# Fitting a nanobody to a CAT RNA binding domain-containing protein

The target was a CAT RNA binding domain-containing protein from Holdemanella biformis, and the sequence used may be just one domain of it.

Target: MIYRYIKTINNNAIVASDKNKHEVVIMGKAIGVKCNRILGARIDNELIERVFVSNNNQNYVEAIIEKIPYNMFKVVELVIKQAEQDLNTKFKDAIYLALVDHIYFSYKTH

Starting nanobody: QVQLQESGGGLVQAGGSLRLSCAASGSIASFDIMTWYRQAPGKQREWVATMYPRDFLSYASSVEGRFTLSRDNAKNTVYLQMNSLKPEDTAVYYCNLESLLGDYWGQGTQVTVSS

Folding the sequences together gives this model.
Amino acid sequence: MIYRYIKTINNNAIVASDKNKHEVVIMGKAIGVKCNRILGARIDNELIERVFVSNNNQNYVEAIIEKIPYNMFKVVELVIKQAEQDLNTKFKDAIYLALVDHIYFSYKTH
Amino acid sequence: QVQLQESGGGLVQAGGSLRLSCAASGSIASFDIMTWYRQAPGKQREWVATMYPRDFLSYASSVEGRFTLSRDNAKNTVYLQMNSLKPEDTAVYYCNLESLLGDYWGQGTQVTVSS
């Protein structure tokens, strides 16, 4: 897949465009630092861990990814992947992030 | 299976108000996502507004400032308050519930705004 840089969210997340000019949010360890941070620059696929399709969800996706520390996201992701295996399903991007937010908020508030 | 039932549609004069309801047959989980769509005759279905968890709300630019989402958890119901209605808002309005196990759709409610 070809993705082109739009902006940086944080050290581990960026906004990019796909081949159809649709905006996506890309997560990857240090991608916000390691990628070529020039508008329209091609993103090295080796930096990409997860792509979230934004559609009508862009502001929500960015808010969640900006709020949650990368290491906590990876821990919660392990829990969610186990749930996907147990239910024999794959969660859509928006519901996946809604669940990450729910689990993180519950952890933070006890 | 969750069943969704829209209500509150009808005929209203331009500038008027309506409140649509989307009632779920079971509990709406705190991480469920509720979306309103609309479809006018001969047009593709259009996104209107989404209620994300913890009341993060998003609106299409065509309705922002005029439409307001809210919920009543005791009734398992989400509302779309529609103010300052325009003839262009005429459509069948559908609610959608996105959950961990699937997407659910109501049958729709007709909103007609006369000039």

The site was mostly helical. Along one stretch of the target lay Asn56, Asn57, Asn59, Tyr60, Ala63 and Lys67. Along another lay Thr89, Phe91 and Lys92 in a loop, followed by Ala94, Ile95, Ala98, Leu99, Asp101, His102 and Phe105 in helix. The nanobody met this surface with all three of its binding loops, CDR1, CDR2 and CDR3, plus framework residue Trp47. Residues are numbered sequentially along each chain, without an antibody numbering scheme.

All structures and outcomes here came from computer prediction, not from measurement. A script chose the swaps, all in the nanobody, and each variant was built on and compared with the best design so far, called the reference.

## 1. D32F, I33Y and R54V

This triple swap ranked far worse, and no reliable complex was predicted. In CDR1, Asp32 had grazed the target's Ile95, while Ile33 rested on Ala94 and Ile95. In CDR2, Arg54 had formed a salt bridge with the target's Asp101, which valine cannot do. Crowding or the lost charge could have been responsible, but the swaps could not be judged separately.

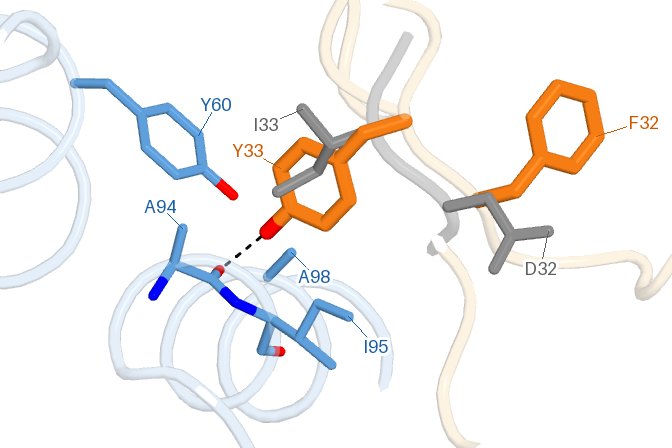
I33Y and D32F near the target's Ala94, Ile95 and Ala98, with old side chains in gray, new ones in orange and target residues in blue. Throughout, dashed lines are the polar contacts of just the one model drawn; some don't hold up in repeat predictions, and the text doesn't count them.

## 2. S30P, F31Y and S99V

Together, these swaps were predicted to strengthen binding. In CDR1, Pro30 traded serine's hydrogen bond to the target's His102 for a packing contact, and Tyr31 kept an aromatic ring against Ala98, Leu99 and His102. In CDR3, Val99 only brushed the target's Ile95, as serine had.

Elsewhere, the nanobody's Pro53 gained contact with Tyr60 and its Leu101 with Thr89, while its Asp103 lost a salt bridge to Lys92. Broader packing may have outweighed the lost polar bonds, though no single swap could take the credit. This variant became the reference.

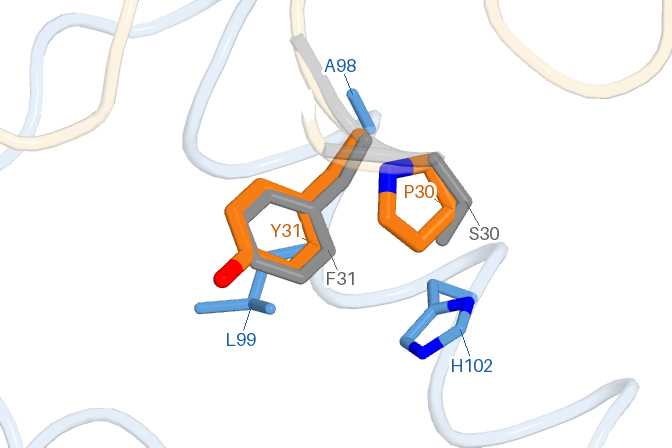
F31Y and S30P beside the target's Ala98, Leu99 and His102.

## 3. R54F

R54F ranked far lower, leaving no dependable binding pose. Arginine had both paired with the target's Asp101 and lain against Phe105. Phenylalanine might suit an aromatic neighbour, but it offers nothing to a carboxylate, so the salt bridge was probably the critical loss.

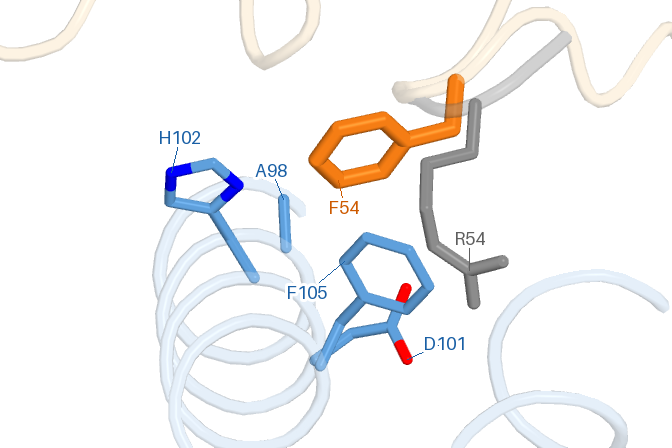
R54F with the target's Asp101, His102 and Phe105.

## 4. L100I

L100I left the ranking about the same. In CDR3, isoleucine kept leucine's contact with the target's Phe91 and also reached Leu99. This nonpolar patch seemed to accept either shape, and the reference kept leucine.

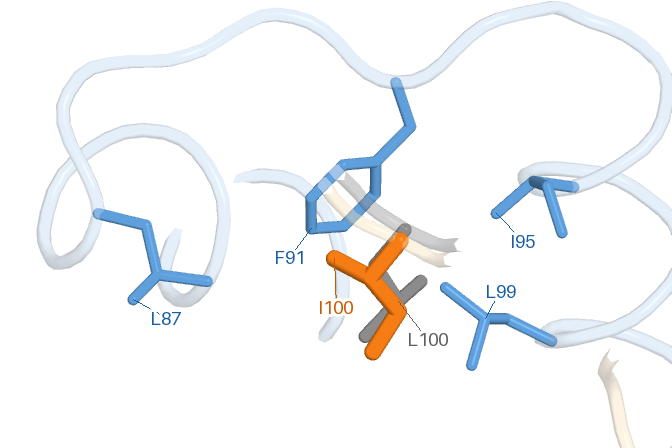
L100I among the target's Leu87, Phe91, Ile95 and Leu99.

## 5. Y52I, R54F and F56K

With these three CDR2 swaps, the design ranked far worse and could not be placed on the target with confidence. Tyr52 had hydrogen-bonded to the target's Asn57 and leaned on Tyr60, and Phe56 had covered Asn59, Tyr60 and Ala63. Both rings were removed, along with the arginine that paired with the target's Asp101. Since R54F alone had been very damaging, the variant said little about the other two swaps.

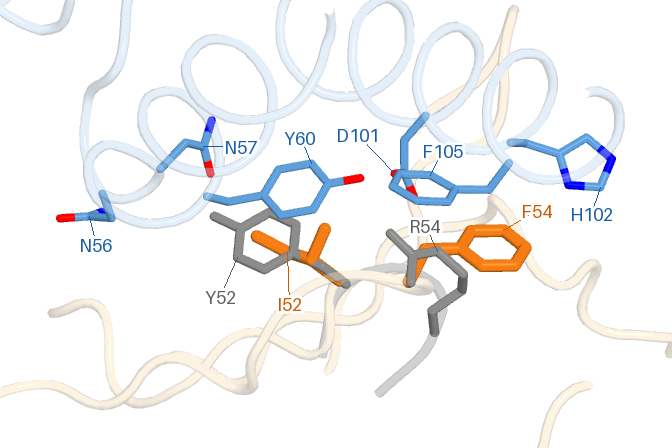
Y52I and R54F, laid onto the earlier design's pose, near the target's Asn57, Tyr60, Asp101 and Phe105.

## 6. P30F, Y31Q and L100M

This combination was predicted to bind more weakly. Phe30 touched the target's Leu99 as well as His102, and Met100 reached Leu99 as well as Phe91. Gln31, however, lost tyrosine's contact with His102. The nanobody's Glu98 came up against Lys92, while its Ile33 and Pro53 slipped away from the target's Ala98 and Tyr60, respectively. Losing the ring at position 31 was one plausible cause among several.

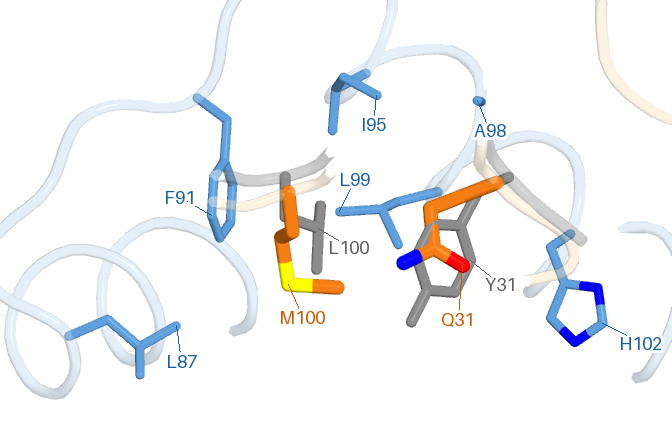
Y31Q and L100M near the target's Phe91, Ala98, Leu99 and His102.

## 7. L101F

L101F ranked much lower, and the prediction gave no trustworthy complex. The nanobody's Leu101 had rested against Thr89 in a target loop. A rigid ring may have been too bulky for that spot, though without a pose this remained a guess.

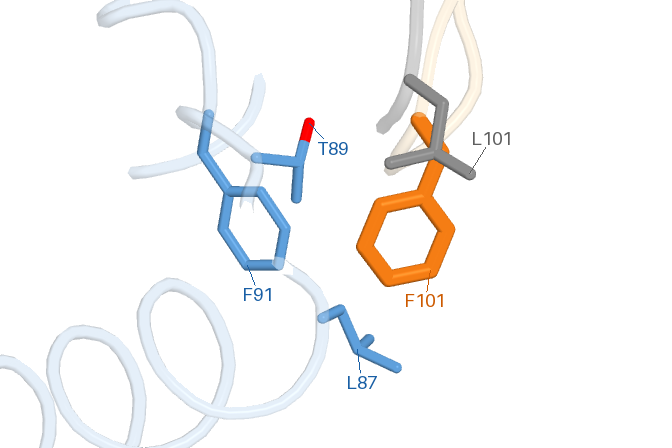
L101F next to the target's Leu87, Thr89 and Phe91.

## 8. Y52F, L100I and L101Y

The prediction for this trio was weaker binding. Phe52 stayed against the target's Asn57 and Tyr60 but lacked the hydroxyl that had bonded to Asn57. Ile100 still met Phe91, whereas Tyr101 lost Thr89 and found no lasting partner. L100I had been neutral alone, which pointed toward the missing hydroxyl, the ring at position 101, or both.

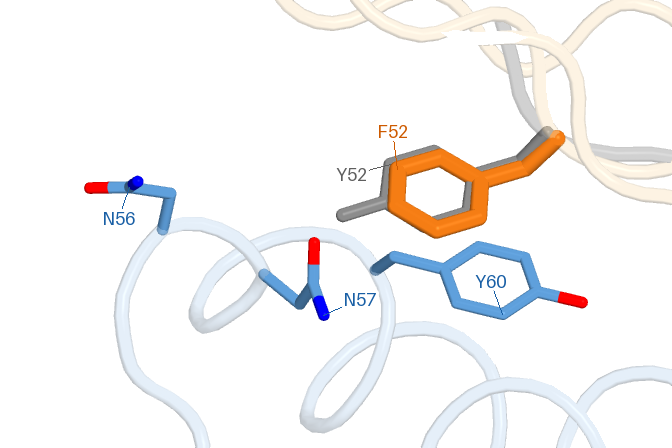
Y52F beside the target's Asn56, Asn57 and Tyr60.

## 9. F56W

Tryptophan at position 56 ranked worse. It kept phenylalanine's contacts with the target's Asn59 and Tyr60 but missed Ala63. The nanobody's Pro53 also lost Tyr60, and its Leu101 lost Thr89. The larger ring system may have fitted this helix face less closely and shifted the nanobody.

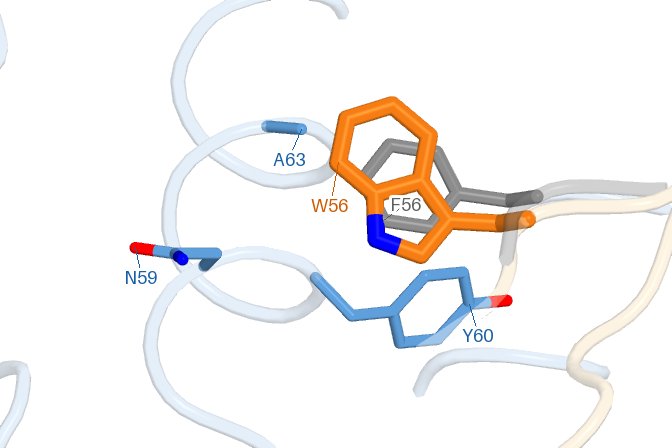
F56W against the target's Asn59, Tyr60 and Ala63.

## 10. D32T

D32T made no clear difference to the ranking and was not kept. Aspartate had only skimmed the target's Ile95, and threonine made no consistent contact, although the nanobody's Pro53 lost touch with Tyr60. Position 32 appeared to contribute little directly.

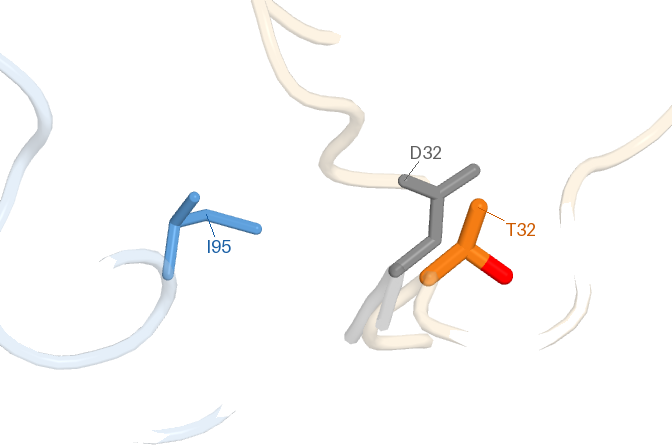
D32T near the target's Ile95.

## 11. Y31S

On its own, Y31S was predicted to weaken binding. Tyrosine had spanned the target's Ala98, Leu99 and His102, but serine only grazed Ile95, Ala98 and Leu99. The nanobody's Ile33 lost Ala98, and a new contact from its Leu100 to the target's Leu99 did not compensate. Read alongside the glutamine in variant 6, this suggested that the helix surface favored a broad ring over a smaller polar side chain.

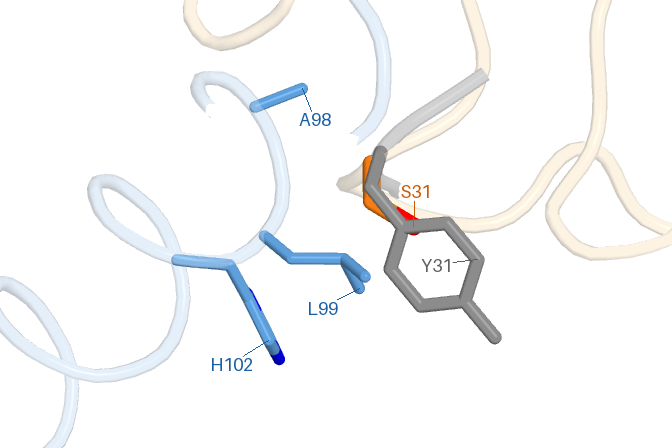
Y31S facing the target's Ala98, Leu99 and His102.

## 12. I33Y

I33Y, now tested alone, ranked lower. Tyrosine held on to the target's Ala94 and Ile95 but lost Ala98. The nanobody's Glu98 gained a salt bridge to Lys92, yet the hydrogen bond from Tyr52 to the target's Asn57 disappeared, as did the contacts of Pro53 with Tyr60 and Leu101 with Thr89. Such scattered losses suggested that the larger side chain had nudged the whole interface.

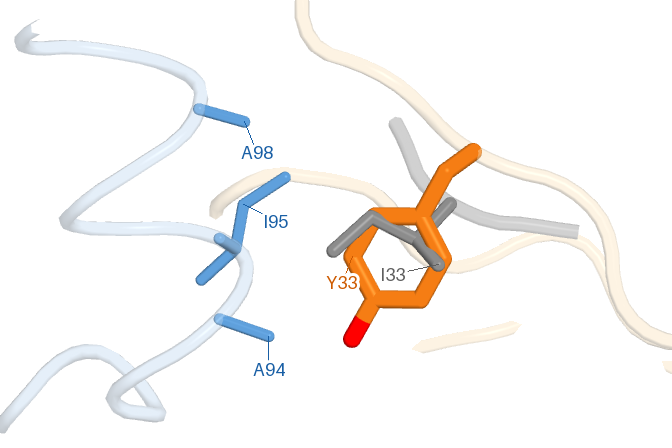
I33Y over the target's Ala94, Ile95 and Ala98.

## 13. S58D

With S58D, the nanobody was predicted to bind more tightly. This CDR2 serine had sat just within reach of the target's Asn56 and Asn59, and aspartate formed a hydrogen bond with Asn59. A carboxylate reaches farther than serine's hydroxyl and readily accepts a bond from an amide, which likely explained the gain. The swap joined the reference.

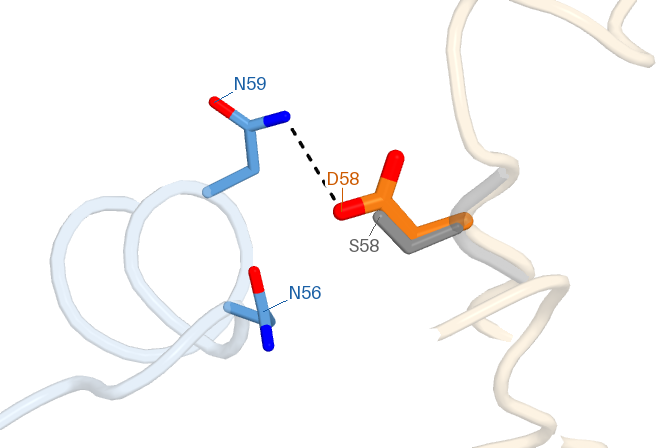
S58D beside the target's Asn56 and Asn59.

## 14. F56L

Leucine at position 56 ranked far worse. It touched only the target's Tyr60, giving up phenylalanine's contacts with Asn59 and Ala63. Being hydrophobic was apparently not enough here without the reach and flat face of the ring.

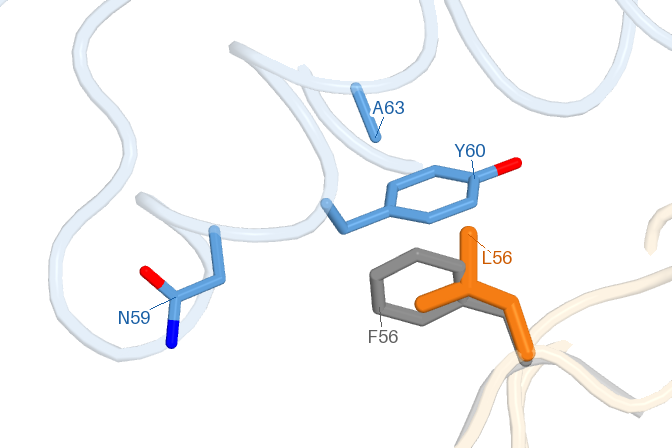
F56L with the target's Asn59, Tyr60 and Ala63.

## 15. L100Q

L100Q was predicted to weaken binding greatly. Glutamine kept the contact with the target's Phe91 and added Leu99, just as the harmless isoleucine had in variant 4, so the contacts alone did not explain the drop. The likely difference was chemical: an amide pressed against nonpolar side chains gives up water and gets no hydrogen bonds in return.

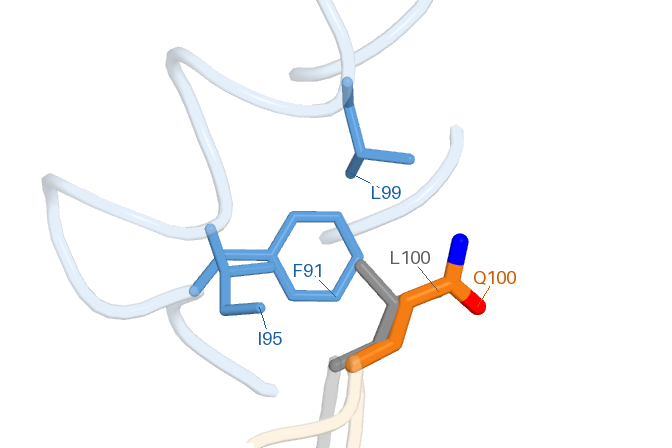
L100Q among the target's Phe91, Ile95 and Leu99.

## 16. V99I

The ranking was essentially unchanged by V99I. Like valine, isoleucine made only glancing contact with the target's Ile95, so the extra carbon seemed to have nothing to fill. Valine stayed.

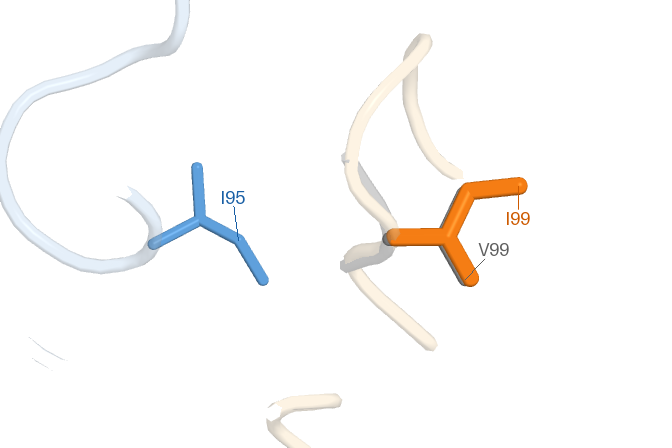
V99I near the target's Ile95.

## 17. E98K

This charge reversal in CDR3 ranked better. Glutamate had lain against the target's Ile95, while lysine only brushed it, so the contacts offered no clear explanation. Removing a carboxylate from beside a nonpolar residue may have helped, even with the target's positive Lys92 nearby. E98K was carried into the reference.

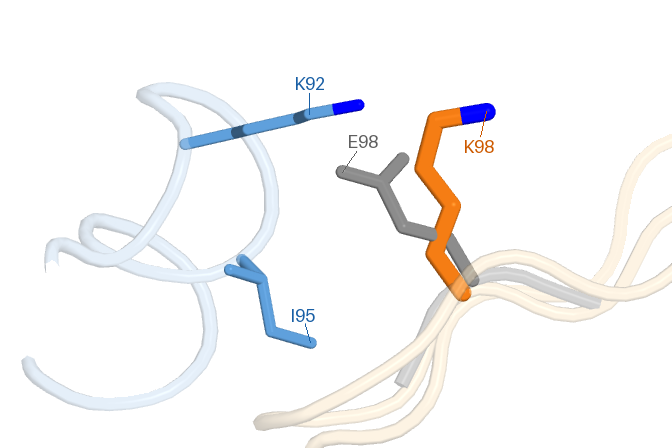
E98K near the target's Lys92 and Ile95.

## 18. R54G

Glycine at position 54 ranked far lower, with no credible pose. The swap removed the salt bridge to the target's Asp101 and the contact with Phe105, and may have loosened CDR2. Any relief from moving a positive charge away from the target's Lys67 did not make up for it. Neither a large ring nor a bare backbone had been able to stand in for arginine.

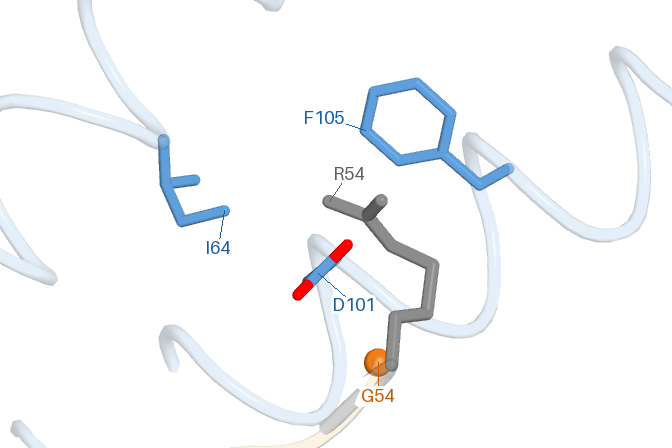
R54G, laid onto the earlier design's pose, with the target's Ile64, Asp101 and Phe105.

## 19. F56I

F56I was predicted to bind far more weakly. Like leucine, isoleucine retained the target's Tyr60 but lost Asn59 and Ala63. Phenylalanine's size and shape seemed to matter, since the larger tryptophan had cost something and both branched aliphatic side chains had cost much more.

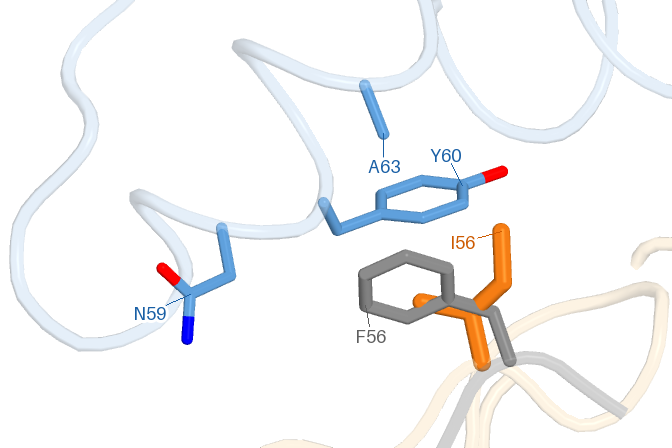
F56I against the target's Asn59, Tyr60 and Ala63.

## The final design

The best design overall was variant 17, which carried S30P, F31Y, S58D, E98K and S99V. It ranked far better than the starting nanobody, though its interface was predicted with only moderate confidence, and whether it really binds is unknown.

Final nanobody: QVQLQESGGGLVQAGGSLRLSCAASGSIAPYDIMTWYRQAPGKQREWVATMYPRDFLDYASSVEGRFTLSRDNAKNTVYLQMNSLKPEDTAVYYCNLKVLLGDYWGQGTQVTVSS

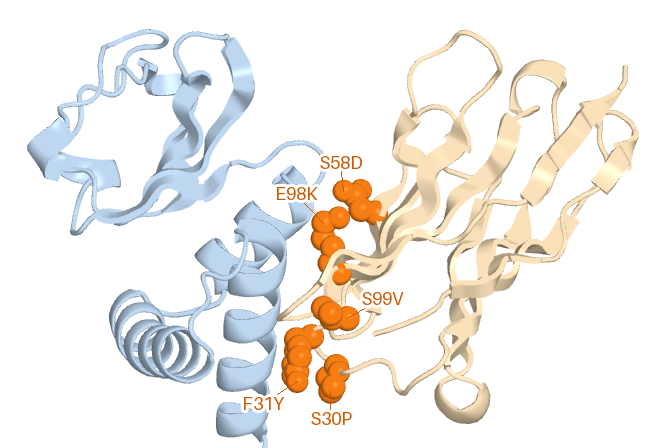
The whole final complex, with the target in pale blue, the nanobody in pale orange and the side chains that differ from the start as orange spheres.

## What this target wants from a binder

In CDR2, the predictions favored arginine at position 54, pairing with the target's Asp101 and lying against Phe105, and phenylalanine at 56, covering Asn59, Tyr60 and Ala63. Aspartate at 58 added a hydrogen bond to Asn59. The nanobody's Tyr52 and Pro53 also rested on Tyr60, though neither was tested alone.

In CDR1, they favored an aromatic ring at position 31 across the target's Ala98, Leu99 and His102, with a compact isoleucine at 33 over Ala94, Ile95 and Ala98. Pro30 sat against His102, but had helped only as part of a group.

In CDR3, they favored leucine or isoleucine at position 100 against the target's Phe91, and leucine at 101 beside Thr89. Lysine was preferred to glutamate at 98 for unclear reasons, and the nanobody's positions 32 and 99 tolerated the modest swaps tried alone.

The predictions argued against replacing Arg54 or Phe56, putting small polar residues at 31 or a polar one at 100, and placing aromatic rings at 33 or 101. An extra contact was no guarantee of a better rank, because the side chain's shape and polarity also had to suit the surface it touched.